# Side-chain recognition between a minibinder and a bacterial thioesterase-like protein

The target was a bacterial fluoroacetyl-CoA-specific thioesterase-like domain-containing protein.

Target sequence: MKIGIKGDTSFTVTKEMLASQDGDDTLEVFSTPTMVLKIERTAALSVLPFMEEGYTMVGVKIDVQHTAATLEGMKVFVHTELIDISENGKFLTFKAEVSNEKGVIGTGTHVRAIVNKKRFMEKLRAAVSEG

Starting binder sequence: GELVNVDGRFDPRKNQLSFSYIKRGTLYEFAPTYEDPVSKAAAFKALLTSIRILGLNVRRLTFQ

This is the structural model for those sequences.
């Protein structure tokens, strides 16, 4: 796992990705929740070869701006770069830049935590049972 | 779920895994680039893990 790992994803905006799918009286434009999802997926997939068996990542923080609108049928490009690894190796910080055919549409940062799947679920279930 | 064909490639010069599939008429393309050297075998494992994370039901997988 090394700073500088890059993720790149592209796709065409579909109707299911539009803000109009999230509620009434909204614009037919590429939704912010979908942009966030694509950032998370691009970052996560970029570091897969360095993940130990039994471990996964969970989202901790997302801090992004969606600065331009994109129509259905336009192409979106998501770029991520691993810019920081915490001292204990648990927290990965990515920068993100999202663009369409006209230019940049989003920028920000994303933090993911590396967790052991089994241990995480055991602790969570134990905590919920303490009532 | 919908069966998809996945086309993958590892470029050792770029140290890059790339793969694509079409789902519900939309082309999805992924192209991670690693900073440290990655073997073709490790890249293939990452492709298989990516398919699982993305929840894809694969009809045909190609990897070059």
């Amino acid at each position: 796992m090394k700073i500088g790992i890059k993720g790149d994803t592209s796709f065409t905006v579909t109707k299911e990705m539009l803000a109009s799918q999230d509620g009434d009286d909204t614009l037919e434009v590429f939704s912010t929740p979908t942009m966030v999802l694509k950032i998370e997926r691009t970052a996560a997939l970029s570091v897969l070869p360095f993940m130990e068996e039994g471990y996964t990542m969970v989202g901790v923080k997302i801090d992004v701006q969606h600065t331009a609108a994109t129509l259905e049928g336009m192409k979106v490009f998501v770029h991520t770069e691993l810019i920081d690894i915490s001292e204990n190796g648990k927290f990965l910080t990515f920068k993100a830049e999202v663009s369409n055919e006209k230019g940049v549409i989003g920028t920000g940062t994303h933090v993911r935590a590396i967790v052991n799947k089994k241990r995480f679920m055991e602790k969570l279930r134990a905590a919920v049972s303490e009532g | 779920g919908e069966l998809v064909n996945v086309d993958g490639r590892f470029d050792p010069r770029k140290n890059q895994l790339s793969f694509s599939y079409i789902k519900r008429g939309t082309l999805y393309e992924f192209a991670p680039t690693y900073e440290d050297p990655v073997s073709k075998a490790a890249a293939f494992k990452a492709l298989l893990t990516s398919i699982r994370i993305l929840g894809l039901n694969v009809r045909r997988l190609t990897f070059q």

All structures were computed, and every judgment of binding came from a score for the predicted interface, not from a measurement.

## The target's N-terminus and the surface around Phe50

The first variant changed binder aspartate 36 to glutamate. In its loop, Asp36 had touched target Lys2 and Phe50 and formed a salt bridge with the lysine. The variant was far superior by the score and became the parent, the design on which further edits were made. Glu36 still touched both residues, but exchanged the salt bridge for a hydrogen bond to the backbone of target Met1. Its extra methylene probably brought the carboxylate within reach of the chain's end.

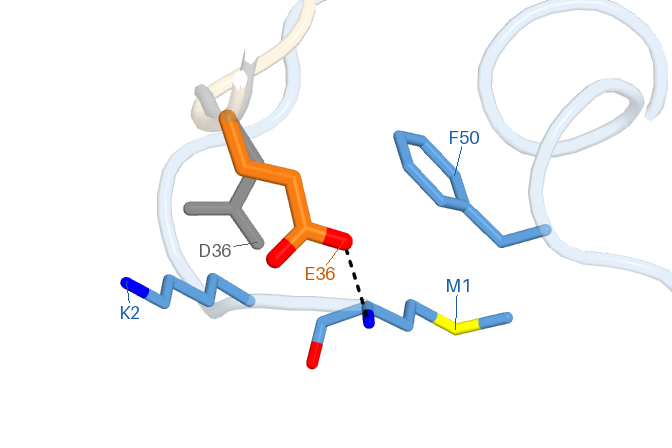
Binder aspartate 36 to glutamate, with the old side chain in gray, the new one in orange, and target Met1, Lys2 and Phe50 in blue. In every panel, a dashed line is a polar contact in that particular model; the text counts only contacts that most of the models share.

Binder tyrosine 34, a strand residue lying against target Pro49 and Phe50, was changed to serine. The calculation strongly disfavored this variant. Ser34 reached only Phe50, and although binder Ala46 gained contact with target Leu48, binder Glu35 lost its hold on target Gly4, Ile5 and Lys6. The aromatic ring seemed both to cover a nonpolar patch and to position the adjoining loop.

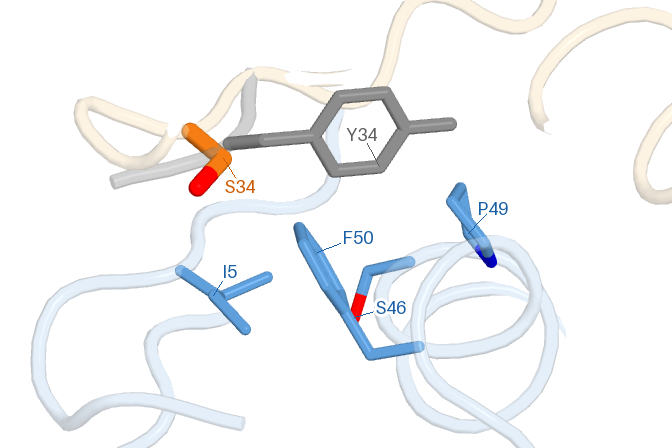
Binder tyrosine 34 to serine, with target Ile5, Ser46, Pro49 and Phe50.

## The binder helix opposite target Leu45 and Leu48

In the binder helix, leucine 54, which rested on target Leu45, was changed to phenylalanine. The result was far inferior to the parent by the score. The binder could no longer be placed reliably on the target, so no new contacts could be assigned. A rigid ring may have been too bulky for the space that leucine occupied.

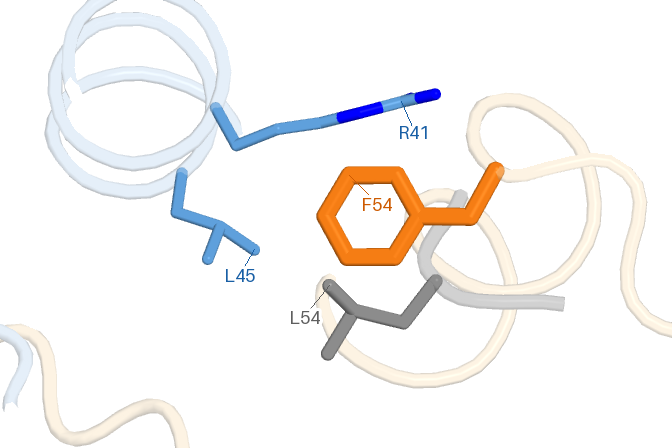
Binder leucine 54 to phenylalanine, beside target Arg41 and Leu45.

The next edit took binder threonine 49, a helix residue touching target Leu48, to glutamate. This variant was favored by the calculation and became the parent. Glu49 touched the same leucine, so the contacts did not explain the gain. Glutamate generally suits a helix better than β-branched threonine, and it may have steadied this one while laying its methylenes against the target.

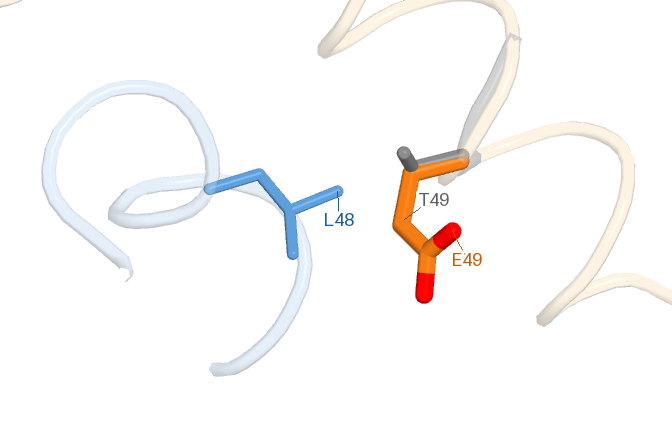
Binder threonine 49 to glutamate, beside target Leu48.

## The paired strand and the loop before it

Binder leucine 27, which only grazed target Ser10, Phe11 and Thr12, was changed to histidine. The variant was inferior by the score. His27 made the same marginal contacts, but binder Glu29 lost its side-chain hydrogen bond with target Ser10 and its salt bridge with target Lys75. The cost was probably indirect, arising from a small disturbance of the binder strand that paired with the target.

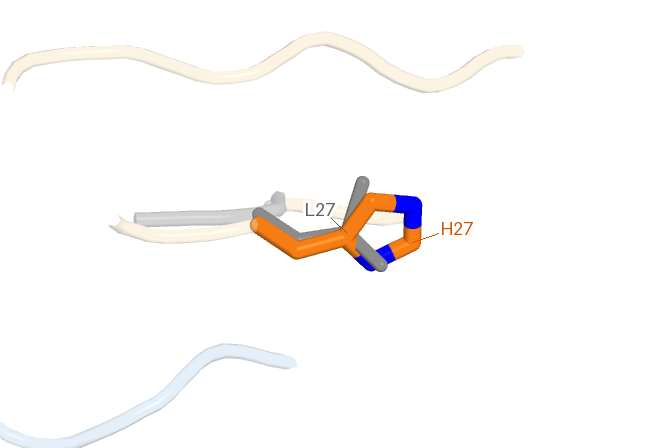
Binder leucine 27 to histidine, with no target residue close enough to be drawn.

In the preceding loop, binder arginine 24 was changed to lysine. The arginine had made only glancing contact with target Glu16 in the parent. The calculation rated the two designs about equally, and the parent was retained. Lys24 had no persistent partner on the target, which suggested that direct contact from arginine's guanidinium group contributed little.

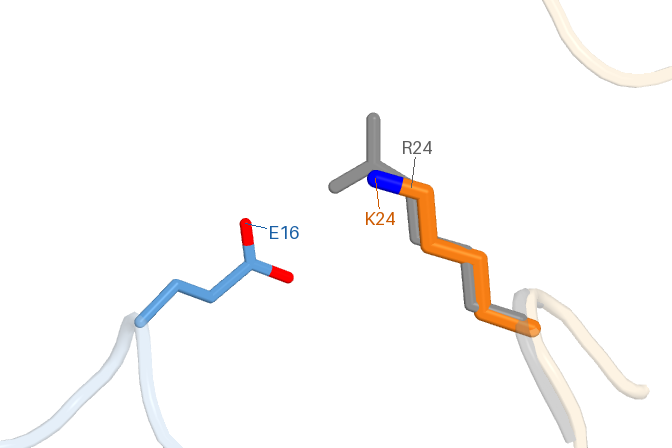
Binder arginine 24 to lysine, near target Glu16.

Another variant changed binder glutamate 29 to lysine. Glu29 had paired backbone to backbone with target Ser10, made a further hydrogen bond to that serine, and formed a salt bridge with target Lys75. The charge reversal was disfavored by the calculation. Only the backbone bond survived at Lys29. The lost side-chain interactions were the likely cause, perhaps together with a positive charge placed near the target's lysine.

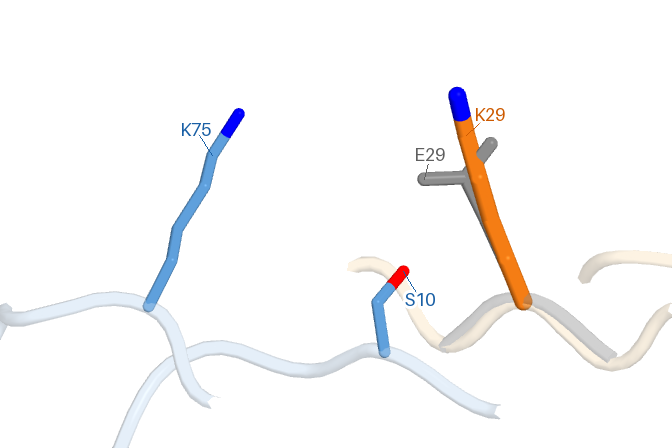
Binder glutamate 29 to lysine, with target Ser10 and Lys75.

## The helix face and the strand edge

Binder isoleucine 53, which sat against target Leu45 and Leu48, was changed to tyrosine. By the score, this variant was far inferior. Tyr53 met target Arg41, Ala44 and Leu45 but left Leu48. Binder Val38, Glu49 and Ser50 also lost their respective contacts with target Pro49, Leu48 and Leu45. The large ring apparently found partners of its own at the expense of the surrounding fit.

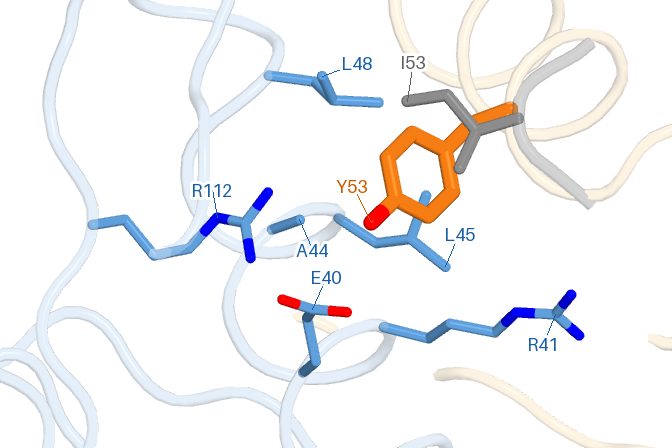
Binder isoleucine 53 to tyrosine, among target Glu40, Arg41, Ala44, Leu45, Leu48 and Arg112.

The same isoleucine 53, spanning the two target leucines, was then changed to valine. The calculation disfavored the variant relative to the parent. Val53 kept target Leu45 but no longer reached Leu48. Taken with the tyrosine result, this suggested a site sensitive to size, where isoleucine was long enough to bridge the leucines and compact enough to leave its neighbors in place.

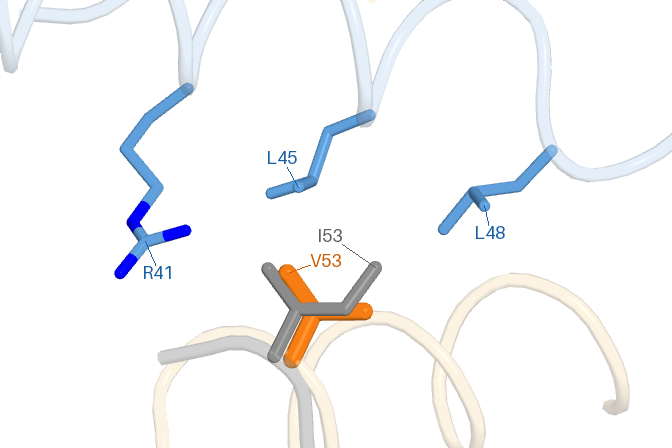
Binder isoleucine 53 to valine, with target Arg41, Leu45 and Leu48.

On the strand, binder threonine 33 was changed to tyrosine. Its link to the target had been a backbone hydrogen bond with Lys6. The variant proved far inferior by the score. Tyr33 kept that bond and also lay against the lysine, while binder Phe19 and Ala46 gained contacts with target Leu45 and Leu48, respectively. These additions did not explain the decline, and they showed that more contact need not mean stronger predicted binding.

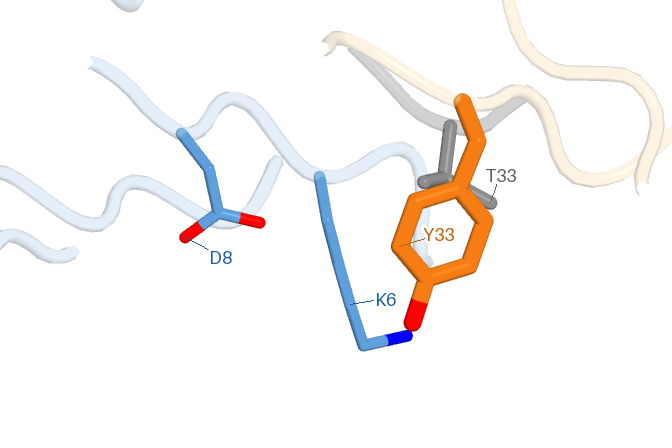
Binder threonine 33 to tyrosine, beside target Lys6 and Asp8.

Binder serine 50, a helix residue in contact with target Leu45, was changed to isoleucine. The calculation strongly disfavored the edit and yielded no dependable arrangement of the complex. Although a nonpolar side chain would suit a leucine partner chemically, the helices probably approached too closely here to admit one much larger than serine.

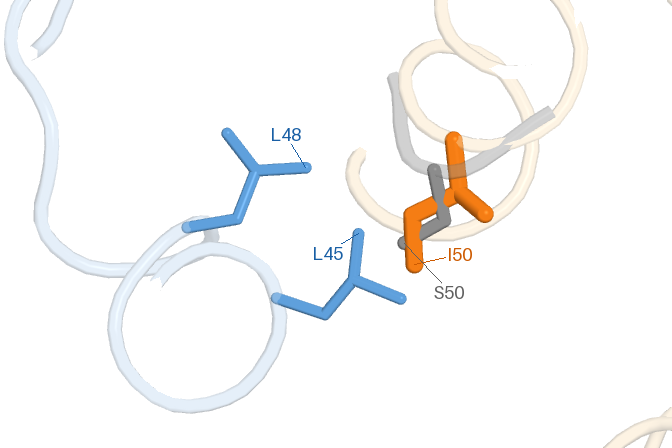
Binder serine 50 to isoleucine, with target Leu45 and Leu48.

Binder glutamate 29, the partner of target Ser10 and Lys75, was next changed to asparagine. This variant was inferior to the parent by the score. Asn29 preserved both the backbone pairing and the additional hydrogen bond with Ser10, but made no salt bridge. Because lysine and asparagine both forfeited the link to Lys75, that charge pair was probably what set glutamate apart.

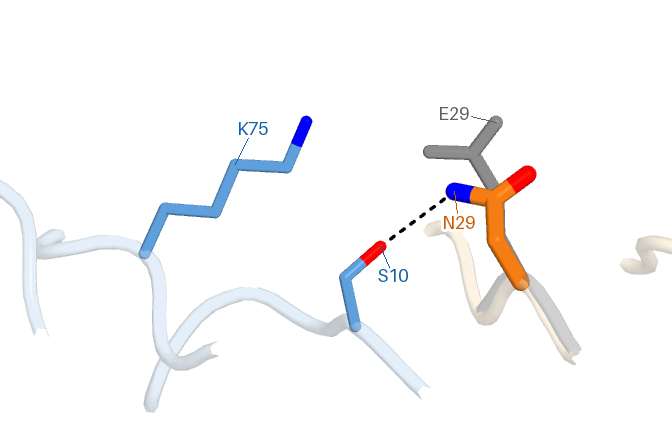
Binder glutamate 29 to asparagine, with target Ser10 and Lys75.

## The flanking loops and the middle of the helix face

Binder glutamate 35 was changed to aspartate. From its loop, Glu35 had touched target Gly4 and Ile5 and formed a salt bridge with target Lys6. The edit was heavily disfavored by the calculation. Asp35 stayed against Gly4 and Ile5, but the salt bridge disappeared. With the charge unchanged, the likely fault was a side chain too short to reach the lysine.

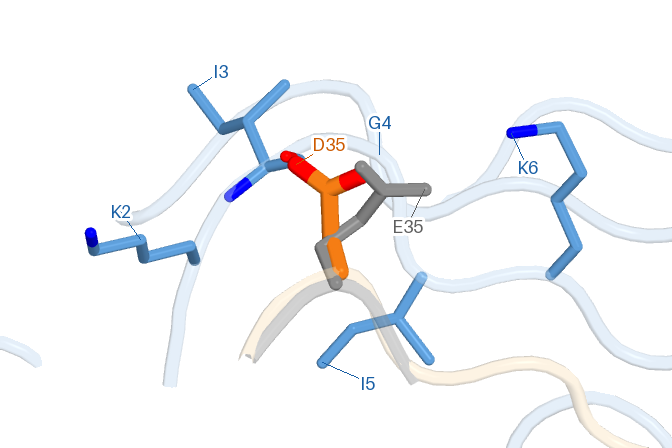
Binder glutamate 35 to aspartate, with target Lys2, Ile3, Gly4, Ile5 and Lys6.

Next door, binder glutamate 36 was changed to tyrosine. In the parent, Glu36 hydrogen-bonded to the backbone of target Met1 and Lys2 and leaned on Lys2 and Phe50. The variant was far inferior by the score, and its position on the target was uncertain. A bulky, neutral phenol presumably could not reproduce the carboxylate's backbone bonds. Set beside the starting aspartate, the result suggested that both charge and reach mattered here.

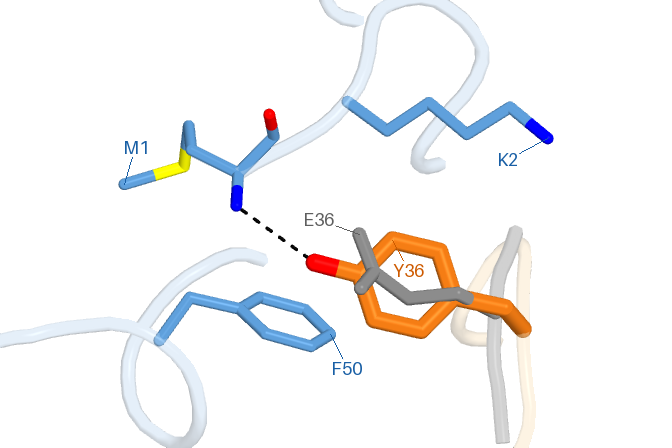
Binder glutamate 36 to tyrosine, with target Met1, Lys2 and Phe50.

In the helix, binder glutamate 49, which lay against target Leu48, was changed to serine. The calculation favored the parent. Ser49 still touched Leu48, so the contacts again offered no explanation at this position. Glutamate's advantage over both serine and threonine may have reflected its greater helix propensity, its length or its charge.

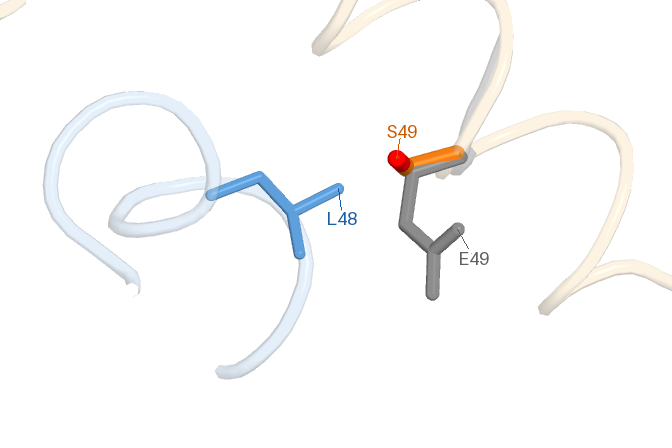
Binder glutamate 49 to serine, beside target Leu48.

Binder arginine 24, at the fringe of contact with target Glu16, was changed to asparagine. The variant came out inferior by the score. Asn24 made no lasting contact with the target, but neither had lysine, which was tolerated. A positive charge may therefore have helped through a longer-range attraction to Glu16, although the contacts alone could not establish this.

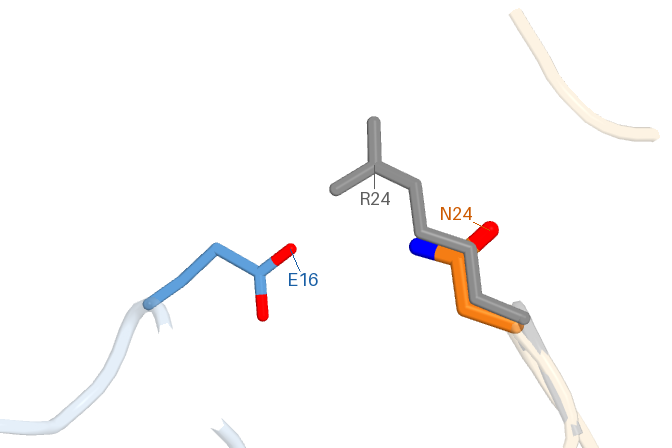
Binder arginine 24 to asparagine, near target Glu16.

Binder serine 50, nestled against target Leu45, was changed to lysine. This variant was strongly disfavored by the calculation, and no trustworthy model of its complex emerged. Lysine and isoleucine differ in charge and flexibility, yet both are much larger than serine. Their shared outcome pointed to a shortage of room.

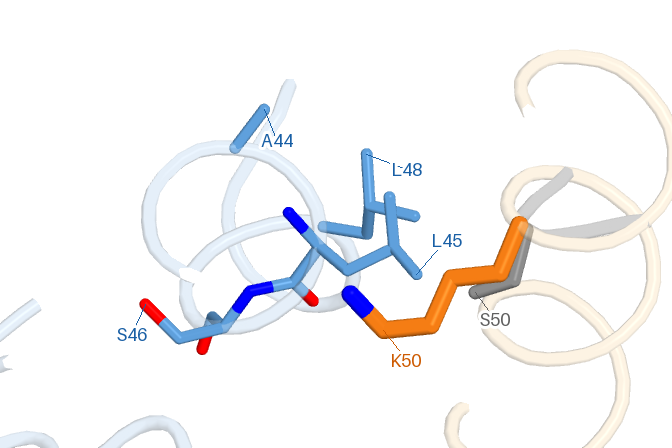
Binder serine 50 to lysine, with the variant laid onto the parent's pose beside target Ala44, Leu45, Ser46 and Leu48.

## The binder's strands

In the binder's first strand, valine 4, which had no regular contact with the target, was changed to isoleucine. The score was essentially unchanged, and the edit was not carried forward. Ile4 likewise found no target partner, so this conservative substitution probably lay too far from the interface to matter.

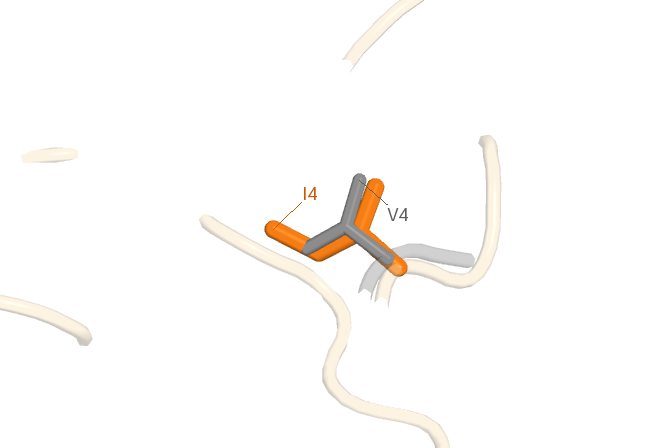
Binder valine 4 to isoleucine, with no target residue close enough to be drawn.

On the paired strand, binder proline 32, which touched target Ser46, was changed to phenylalanine. The variant was superior by the score and replaced the parent. Phe32 kept Ser46 and added target Gly7, Thr42 and Leu45. Binder Tyr34 also gained contact with target Ile5, and binder Ala46 with target Leu48. The ring probably filled a space between the target's strand and helix, and removing proline may also have allowed a more regular binder strand.

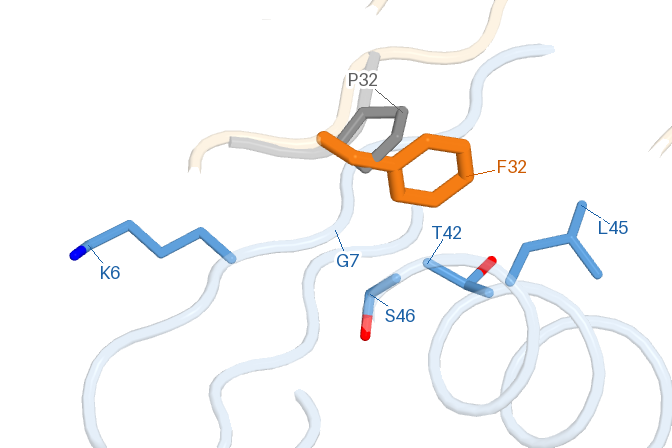
Binder proline 32 to phenylalanine, among target Lys6, Gly7, Thr42, Leu45 and Ser46.

## The interface as a whole

The best design of the series combined aspartate 36 to glutamate, threonine 49 to glutamate and proline 32 to phenylalanine. It was far superior to the starting design by the score, and its interface was predicted with confidence.

Final binder sequence: GELVNVDGRFDPRKNQLSFSYIKRGTLYEFAFTYEEPVSKAAAFKALLESIRILGLNVRRLTFQ

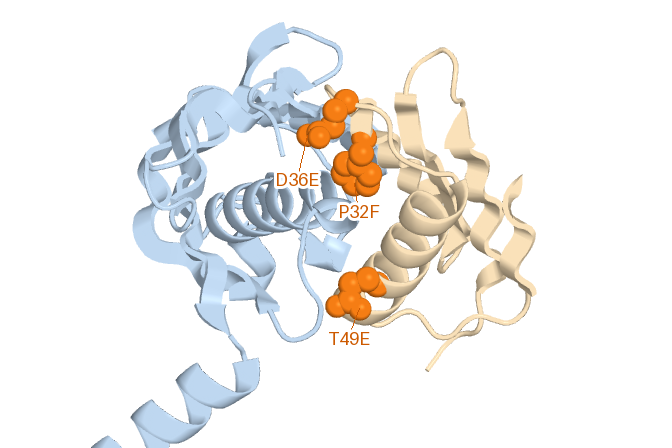
The final complex, with the target in pale blue, the binder in pale orange, and the side chains that differ from the start as orange spheres.

The predictions favored a binder strand whose backbone at Glu29, Ala31 and Thr33 paired with target Ser10, Asp8 and Lys6. Aromatic side chains were preferred at binder positions 32 and 34, where they reached the target helix between Thr42 and Phe50. Binder Tyr28 and Phe30 added further contacts but were not varied. Glutamate was preferred at binder positions 29, 35 and 36, meeting target Lys75, Lys6 and the N-terminal backbone, respectively.

Against target Leu45 and Leu48, the calculation favored a closely fitted binder helix, with glutamate at 49, a small serine at 50, isoleucine at 53 and leucine at 54. At the binder's periphery, it preferred a positive residue at 24 and leucine over histidine at 27. The binder edits to avoid, by these predictions, were added bulk at 33, 50, 53 or 54, shorter side chains at 34, 35, 36, 49 or 53, and loss of the carboxylate at 29 or 36.